The target is a PqqD family protein from candidate division MSBL1.

Target sequence: MSNKLQKKGKLAKSEEGELVLMNDDDQVFEADRIVIAIWDRCEGDISSSELSEEISEKSGEDQDKIQAAVVKIVDQLENANLLKTTE

Starting nanobody, numbered sequentially along the chain: EVQLVESGGGLVQPGGSLRLSCAASGYTSSIPVMGWYRQAPGKGREFVAAITRGGNTIYADSVKGRFTISRDNSKNTVYLQMNSLRAEDTAVYYCAALAKGGGYRQYWGQGTQVTVSS

Backbone model:
Amino acid sequence: MSNKLQKKGKLAKSEEGELVLMNDDDQVFEADRIVIAIWDRCEGDISSSELSEEISEKSGEDQDKIQAAVVKIVDQLENANLLKTTE
Amino acid sequence: EVQLVESGGGLVQPGGSLRLSCAASGYTSSIPVMGWYRQAPGKGREFVAAITRGGNTIYADSVKGRFTISRDNSKNTVYLQMNSLRAEDTAVYYCAALAKGGGYRQYWGQGTQVTVSS
Repeated sequence: MSNKLQKKGKLAKSEEGELVLMNDDDQVFEADRIVIAIWDRCEGDISSSELSEEISEKSGEDQDKIQAAVVKIVDQLENANLLKTTE
Repeated sequence: EVQLVESGGGLVQPGGSLRLSCAASGYTSSIPVMGWYRQAPGKGREFVAAITRGGNTIYADSVKGRFTISRDNSKNTVYLQMNSLRAEDTAVYYCAALAKGGGYRQYWGQGTQVTVSS
């Protein structure tokens, strides 16, 4: 039940018009479009494995390959205080 | 370990200008994000400005149009040009670097005093 991912922080636009992520401590992070999409999708309703299945189905890519990438992105976002896992 | 050395603080009259510099050492590649925070007496530390390795700049609303952040990626050095200074800008200004080494880690300088007074 409780392995859902919840986004933290906010999306902000730089003076140059690019999107960046800001965590709750006002730390700024560059993130590409894919990372931002993963972050934005995490509203407390999806686990890492469910997110991987969703992405694999839509992209047609192998699920093990997608799972590895998602795990890495989730870890990076959690380390940046931009994502947390709910129990 | 990343070490940050600030310079350029001082005493200036209202409407004046100062330029802060901060050089980072102890990191071999370009630091992902560098920035400035400030802390006035009796207040919490507040965000002033940040600049990413890619050149994206973010400013606190209170300083937009007056302060300009820039960086030299080859020297891991960040600058803050402060124009049209006001008494409420008086604070200790801290350089900050967000660097990766097993997770993101925020590094801080020792701070430089900026005093805006007649």

All structures and binding effects described here were predicted by computation, not measured.

## Mutant 1: Thr57Asn/Leu98Val

In the starting binder, the first parent sequence, Thr57 in CDR2 hydrogen-bonded to target Glu15 and Glu16, and Leu98 in CDR3 rested against target Phe29. Carrying both changes, the binder formed a weaker predicted interaction. Val98 still reached Phe29, while Asn57 kept the backbone bonds but lost the side-chain bond to Glu16. That loss may have mattered, though neither change was tested alone.

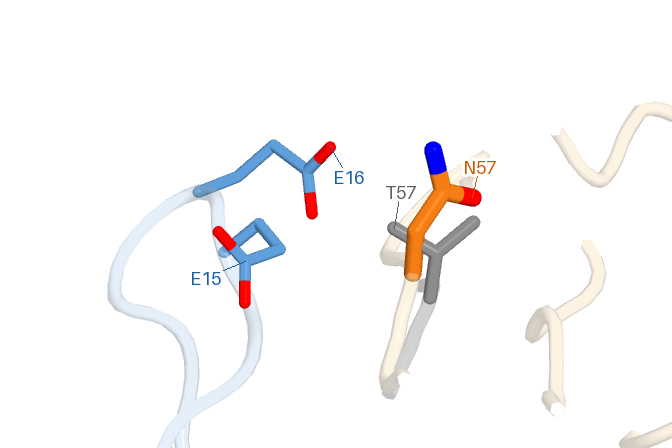
Thr57Asn beside target Glu15 and Glu16, with the old side chain gray, the new one orange and target residues blue. Dashes in these pictures mark polar contacts in a single prediction; the text counts only contacts that most of the models share.

## Mutant 2: Tyr59Asp/Lys100Arg

Tyr59 in CDR2 lay against target Glu15, and Lys100 in CDR3 grazed target Gln76. Relative to the parent sequence, this pair made a far poorer predicted binder. No reliable bound structure emerged, but repulsion between Asp59 and Glu15 is one plausible cause.

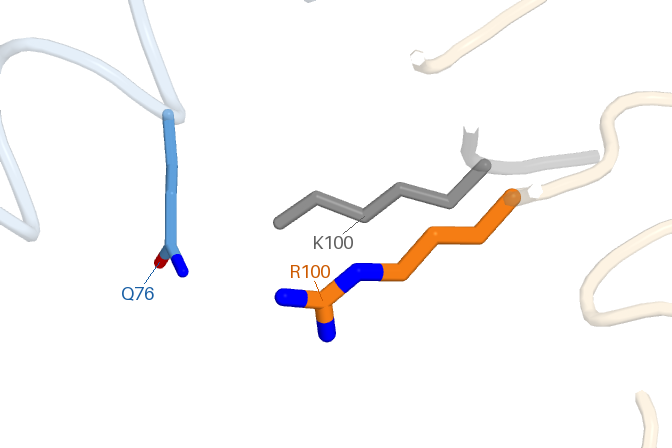
Lys100Arg near target Gln76, overlaid on the parent's pose.

## Mutant 3: Lys100Tyr

Here Lys100, at the edge of target Gln76, was replaced alone. After the change, the binder was predicted to bind tighter, and it became the parent sequence. Tyr100 made no consistent contact, but the backbone of binder Tyr104 gained a hydrogen bond to target Asn79, suggesting an indirect effect on the shape of CDR3.

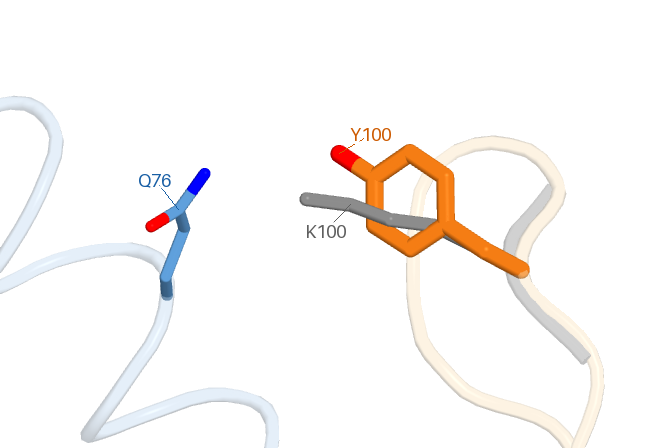
Lys100Tyr near target Gln76.

## Mutant 4: Gly54Ser

Gly54 in CDR2 only brushed target Glu30. With serine, the binder was expected to bind much as before, and the change was not kept. Ser54 hydrogen-bonded to Glu30, perhaps gaining little over the bonds both groups could make with water.

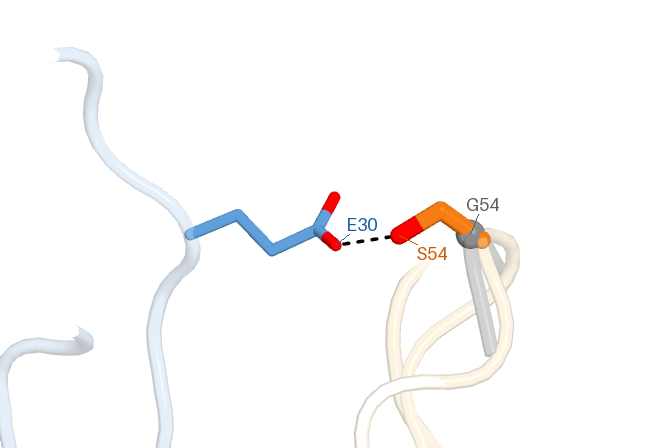
Gly54Ser beside target Glu30.

## Mutant 5: Val33Thr/Gly103Ile

Val33 in CDR1 sat against target Val28, and Gly103 in CDR3 scarcely reached target Asn79. Carrying both changes, the binder was predicted to attach far less firmly. Thr33 still met Val28, Ile103 found no lasting partner, and binder Tyr104 traded its hydrogen bond to Asn79 for simple packing. Together, the changes may have unsettled CDR3.

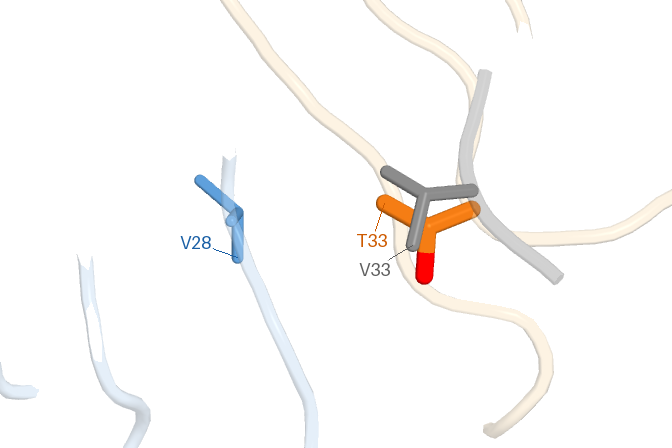
Val33Thr beside target Val28.

## Mutant 6: Gly103Ile

Gly103, on the fringe of target Asn79, was next changed alone. The modelled interaction roughly matched that of the parent sequence, which was retained. Binder Ile103 and Tyr104 both leaned on Asn79, and the hydrogen bond survived. The previous loss therefore seems to have required Val33Thr, alone or in combination.

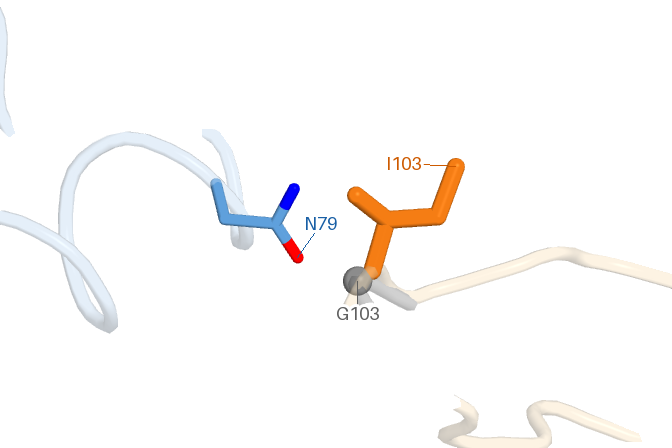
Gly103Ile beside target Asn79.

## Mutant 7: Gln106Ser

Gln106 in CDR3 touched and hydrogen-bonded to target Gln27. Relative to the parent sequence, serine made a roughly equivalent predicted binder and was not adopted. The shorter side chain hardly reached Gln27, so that bond probably contributed little.

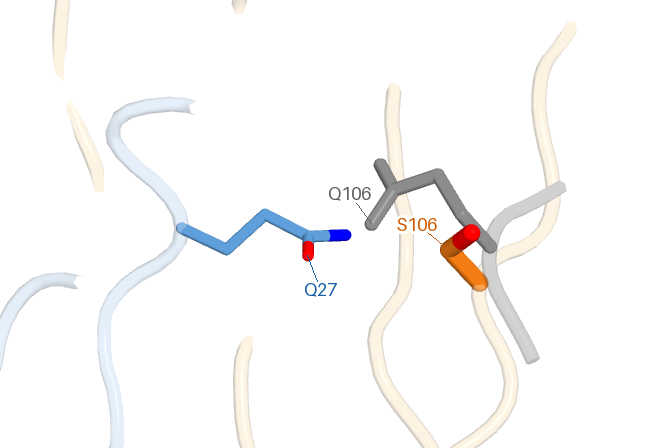
Gln106Ser beside target Gln27.

## Mutant 8: Val33Leu/Gly54Arg

Binder Val33 contacted target Val28, while Gly54 skimmed target Glu30. After both changes, predicted binding stayed about the same, and the parent sequence stood. Leu33 reached target Gln27 as well as Val28, and Arg54 formed a salt bridge with Glu30. Binder Phe47 and Ala50, however, lost contact with target Met22 and Val28 respectively, so gains and losses may have cancelled.

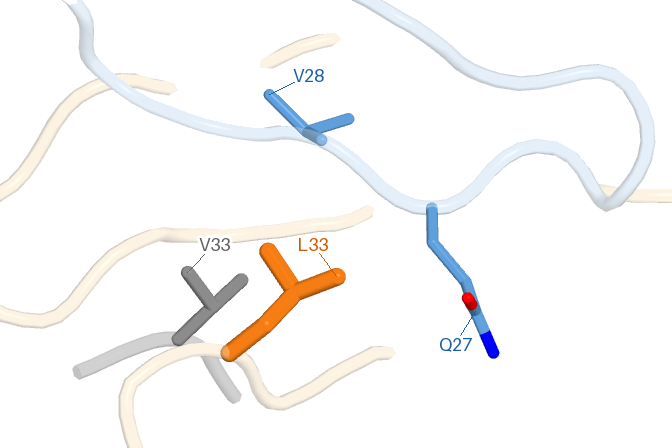
Val33Leu beside target Gln27 and Val28.

## Mutant 9: Ala50Leu/Tyr104His

Ala50 in CDR2 touched target Val28, while binder Tyr104 covered target Phe29 and Ala80 and bonded to Asn79. With these changes, the binder was expected to bind far less avidly. It could not be placed with confidence. Crowding by leucine or poorer packing by the smaller, more polar histidine could be responsible.

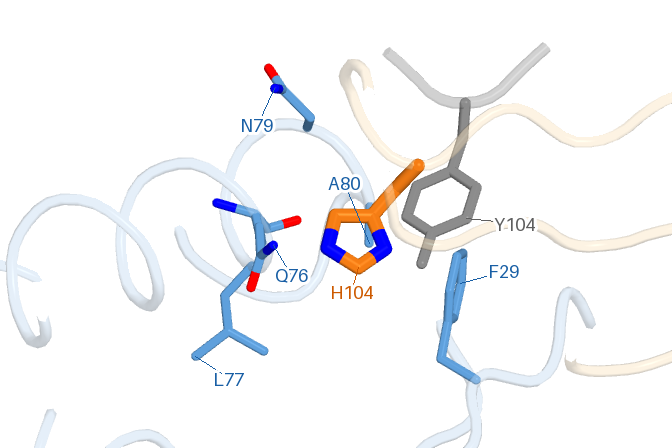
Tyr104His with target Phe29, Asn79 and Ala80.

## Mutant 10: Val33Leu

Binder Val33, against target Val28, now became leucine without Gly54Arg. Carrying this change alone, the binder was predicted to attach far less firmly, with no dependable bound structure. Leucine probably fit this site poorly, and Arg54 had apparently compensated for it.

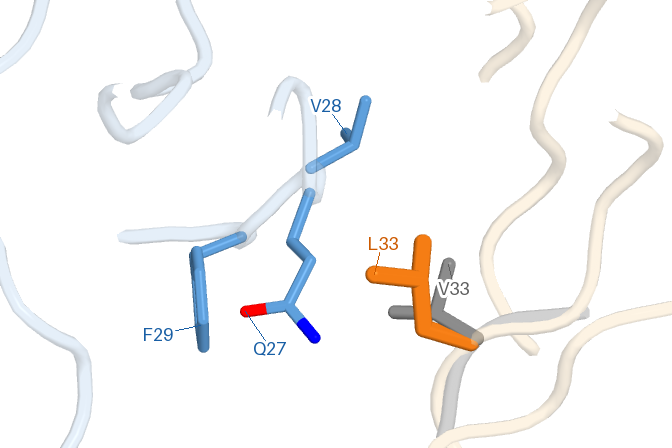
Val33Leu overlaid on the parent's pose, near target Gln27, Val28 and Phe29.

## Mutant 11: Ile58Met/Tyr104Gly

Ile58 in CDR2 nestled against target Ser14, Val20 and Val28, while binder Tyr104 engaged target Phe29, Asn79 and Ala80. The mutant formed a weaker computed interaction than the parent sequence. Met58 kept the same partners, but Gly104 had no stable contact, and binder Thr52 lost its hydrogen bond to target Glu30. Removing the aromatic ring is the likelier cause, though it was not isolated.

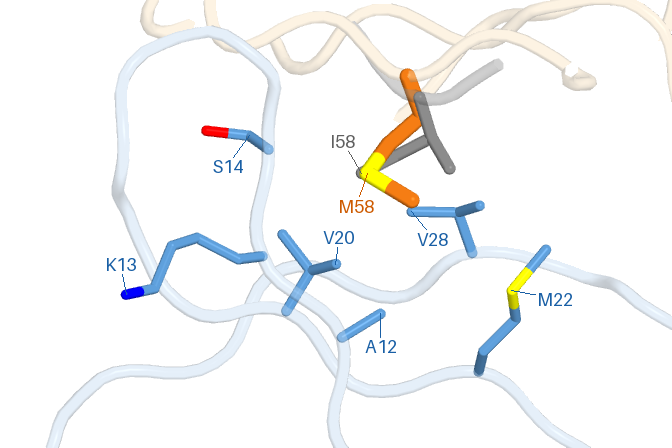
Ile58Met among target Ser14, Val20, Met22 and Val28.

## Mutant 12: Val33Ile

This change added one carbon to binder Val33, where it met target Val28. Relative to the parent sequence, it made a poorer predicted binder. Ile33 also touched target Glu30, but binder Leu98 and Tyr104 lost contact with target Gln27 and Ala80 respectively. The extra bulk may have displaced CDR3.

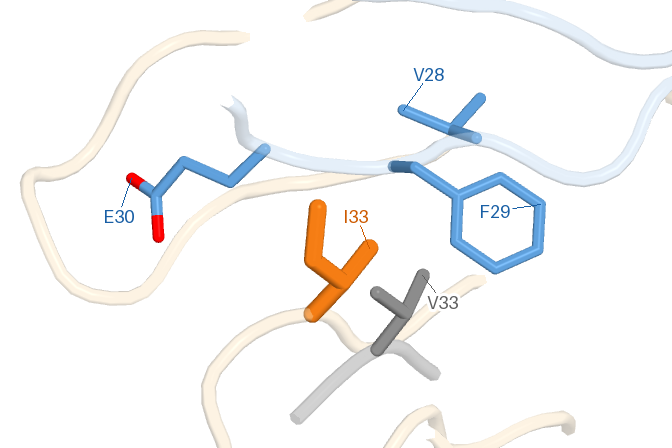
Val33Ile beside target Val28, Phe29 and Glu30.

## Mutant 13: Pro32Asn/Gly54Ser

Pro32 in CDR1 had no regular target contact, and binder Gly54 lightly touched target Glu30. After both changes, the binder was predicted to bind tighter and became the parent sequence. Ser54 bonded to Glu30 through both backbone and side chain, Asn32 made no steady contact, and binder Lys64 lost its salt bridge to target Glu15. Since Gly54Ser alone had been neutral, Pro32Asn apparently contributed, perhaps by relaxing CDR1.

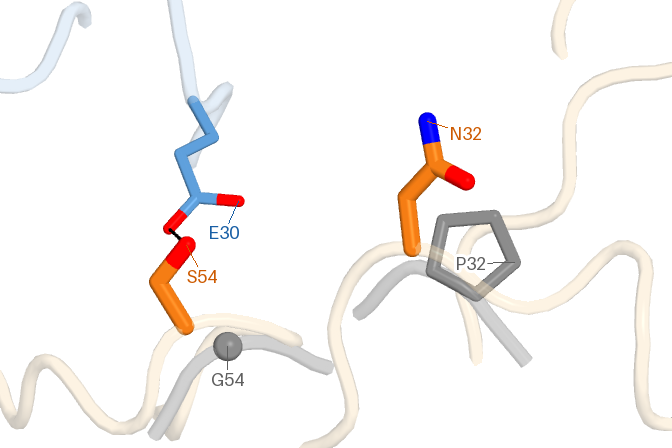
Pro32Asn/Gly54Ser, shown with target Glu30.

## Mutant 14: Val33Thr

Binder Val33 still rested on target Val28 in the new parent sequence. With threonine, the binder was expected to bind about as before, and valine was kept. Thr33 hydrogen-bonded to the backbone of Val28, possibly offsetting lost nonpolar packing. The contrast with mutant 5 suggests that threonine's effect depended on the surrounding sequence.

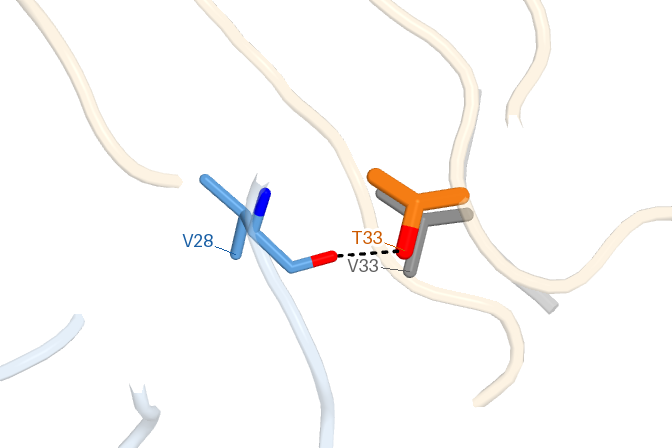
Val33Thr near target Val28.

## Mutant 15: Ile58Glu/Tyr104Asn

Binder Ile58 touched target Ser14 and Val20, and Tyr104 lay across target Phe29, Asn79 and Ala80. Carrying both changes, the binder was predicted to attach far less firmly. No trustworthy complex emerged, but polar side chains probably suited these largely nonpolar patches poorly.

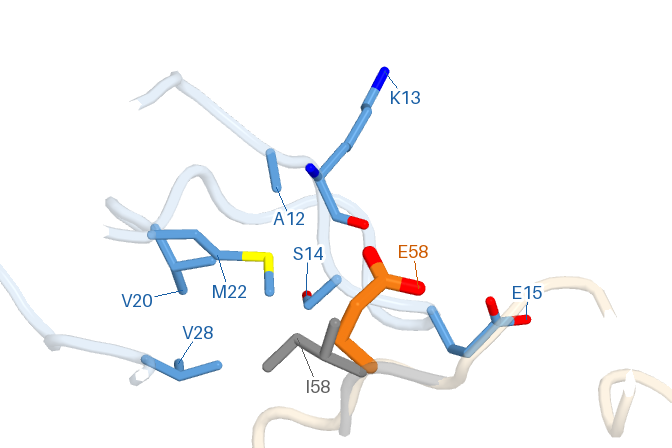
Ile58Glu overlaid on the parent's pose, near target Ser14, Glu15, Val20, Met22 and Val28.

## Mutant 16: Thr57Arg/Ile58Leu

Binder Thr57 bonded to target Glu15 and Glu16, while Ile58 contacted target Ser14 and Val20. The mutant's modelled interaction about matched that of the parent sequence, which stayed in place. Arg57 kept the backbone bonds and formed a salt bridge with Glu16, and Leu58 additionally reached target Met22 and Val28. These richer contacts do not explain the lack of improvement.

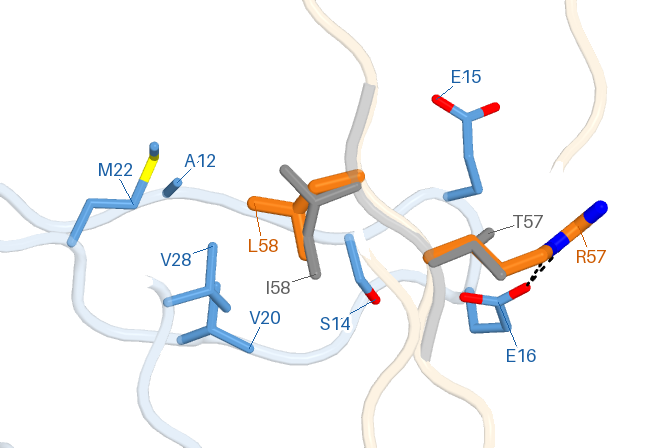
Thr57Arg/Ile58Leu with target Glu15, Glu16, Val20, Met22 and Val28.

## Mutant 17: Thr52His/Gln106Thr

Thr52 in CDR2 touched and hydrogen-bonded to target Glu30, and binder Gln106 bonded to target Gln27. Relative to the parent sequence, the pair made a far poorer predicted binder, with no convincing placement. Because position 106 had tolerated serine, bulky histidine near Glu30 is the stronger suspect, although unproven.

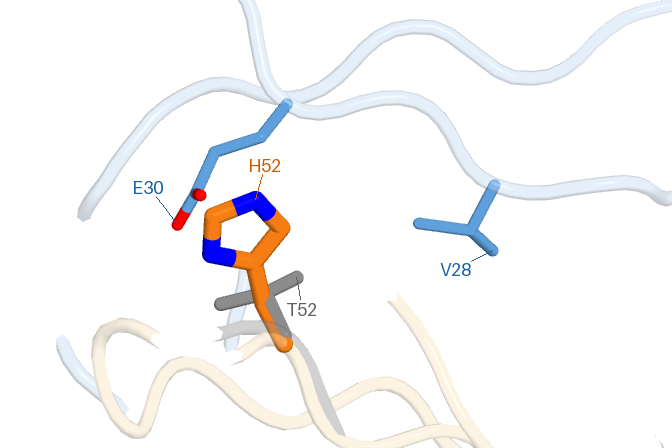
Thr52His overlaid on the parent's pose, near target Val28 and Glu30.

## What the predictions favor

The best design was mutant 13, carrying Pro32Asn/Gly54Ser/Lys100Tyr. It was predicted to bind better than the starting nanobody, through a moderately confident interface in which Tyr100 now hydrogen-bonded to target Gln76.

Final sequence: EVQLVESGGGLVQPGGSLRLSCAASGYTSSINVMGWYRQAPGKGREFVAAITRSGNTIYADSVKGRFTISRDNSKNTVYLQMNSLRAEDTAVYYCAALAYGGGYRQYWGQGTQVTVSS

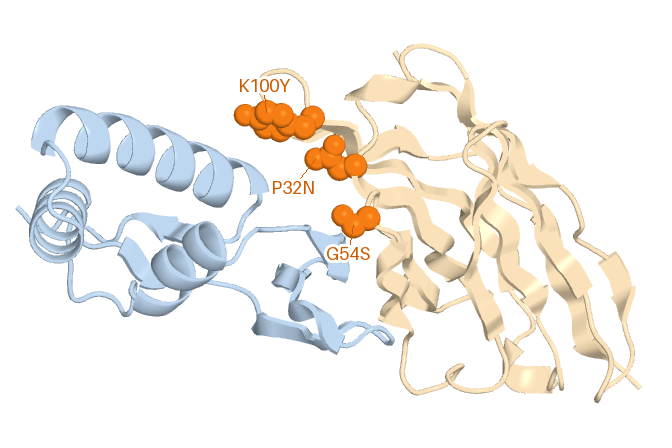
The final complex, with the target pale blue, the binder pale orange and the changed side chains as orange spheres.

The predictions favored compact binder residues around target Val28, namely Val33 and Ala50, beside framework Phe47. They also favored a nonpolar side chain at position 58 against target Val20, and tyrosines at 100 and 104 facing target Gln76, Phe29, Asn79 and Ala80. Target Glu15, Glu16 and Glu30 were well served by hydrogen bonds from binder Thr57, Thr52 and Ser54, with the serine improving matters only alongside Asn32. Positions 103 and 106 each tolerated a substitution.

The predictions argued against enlarging position 33 on its own. Less certainly, because the changes came in pairs, they discouraged bulk at 50 or 52, acidic residues at 58 or 59, and replacing Tyr104. Mutants with added salt bridges to the target's glutamates only matched their parent sequences, so extra contacts were no guarantee of tighter predicted binding.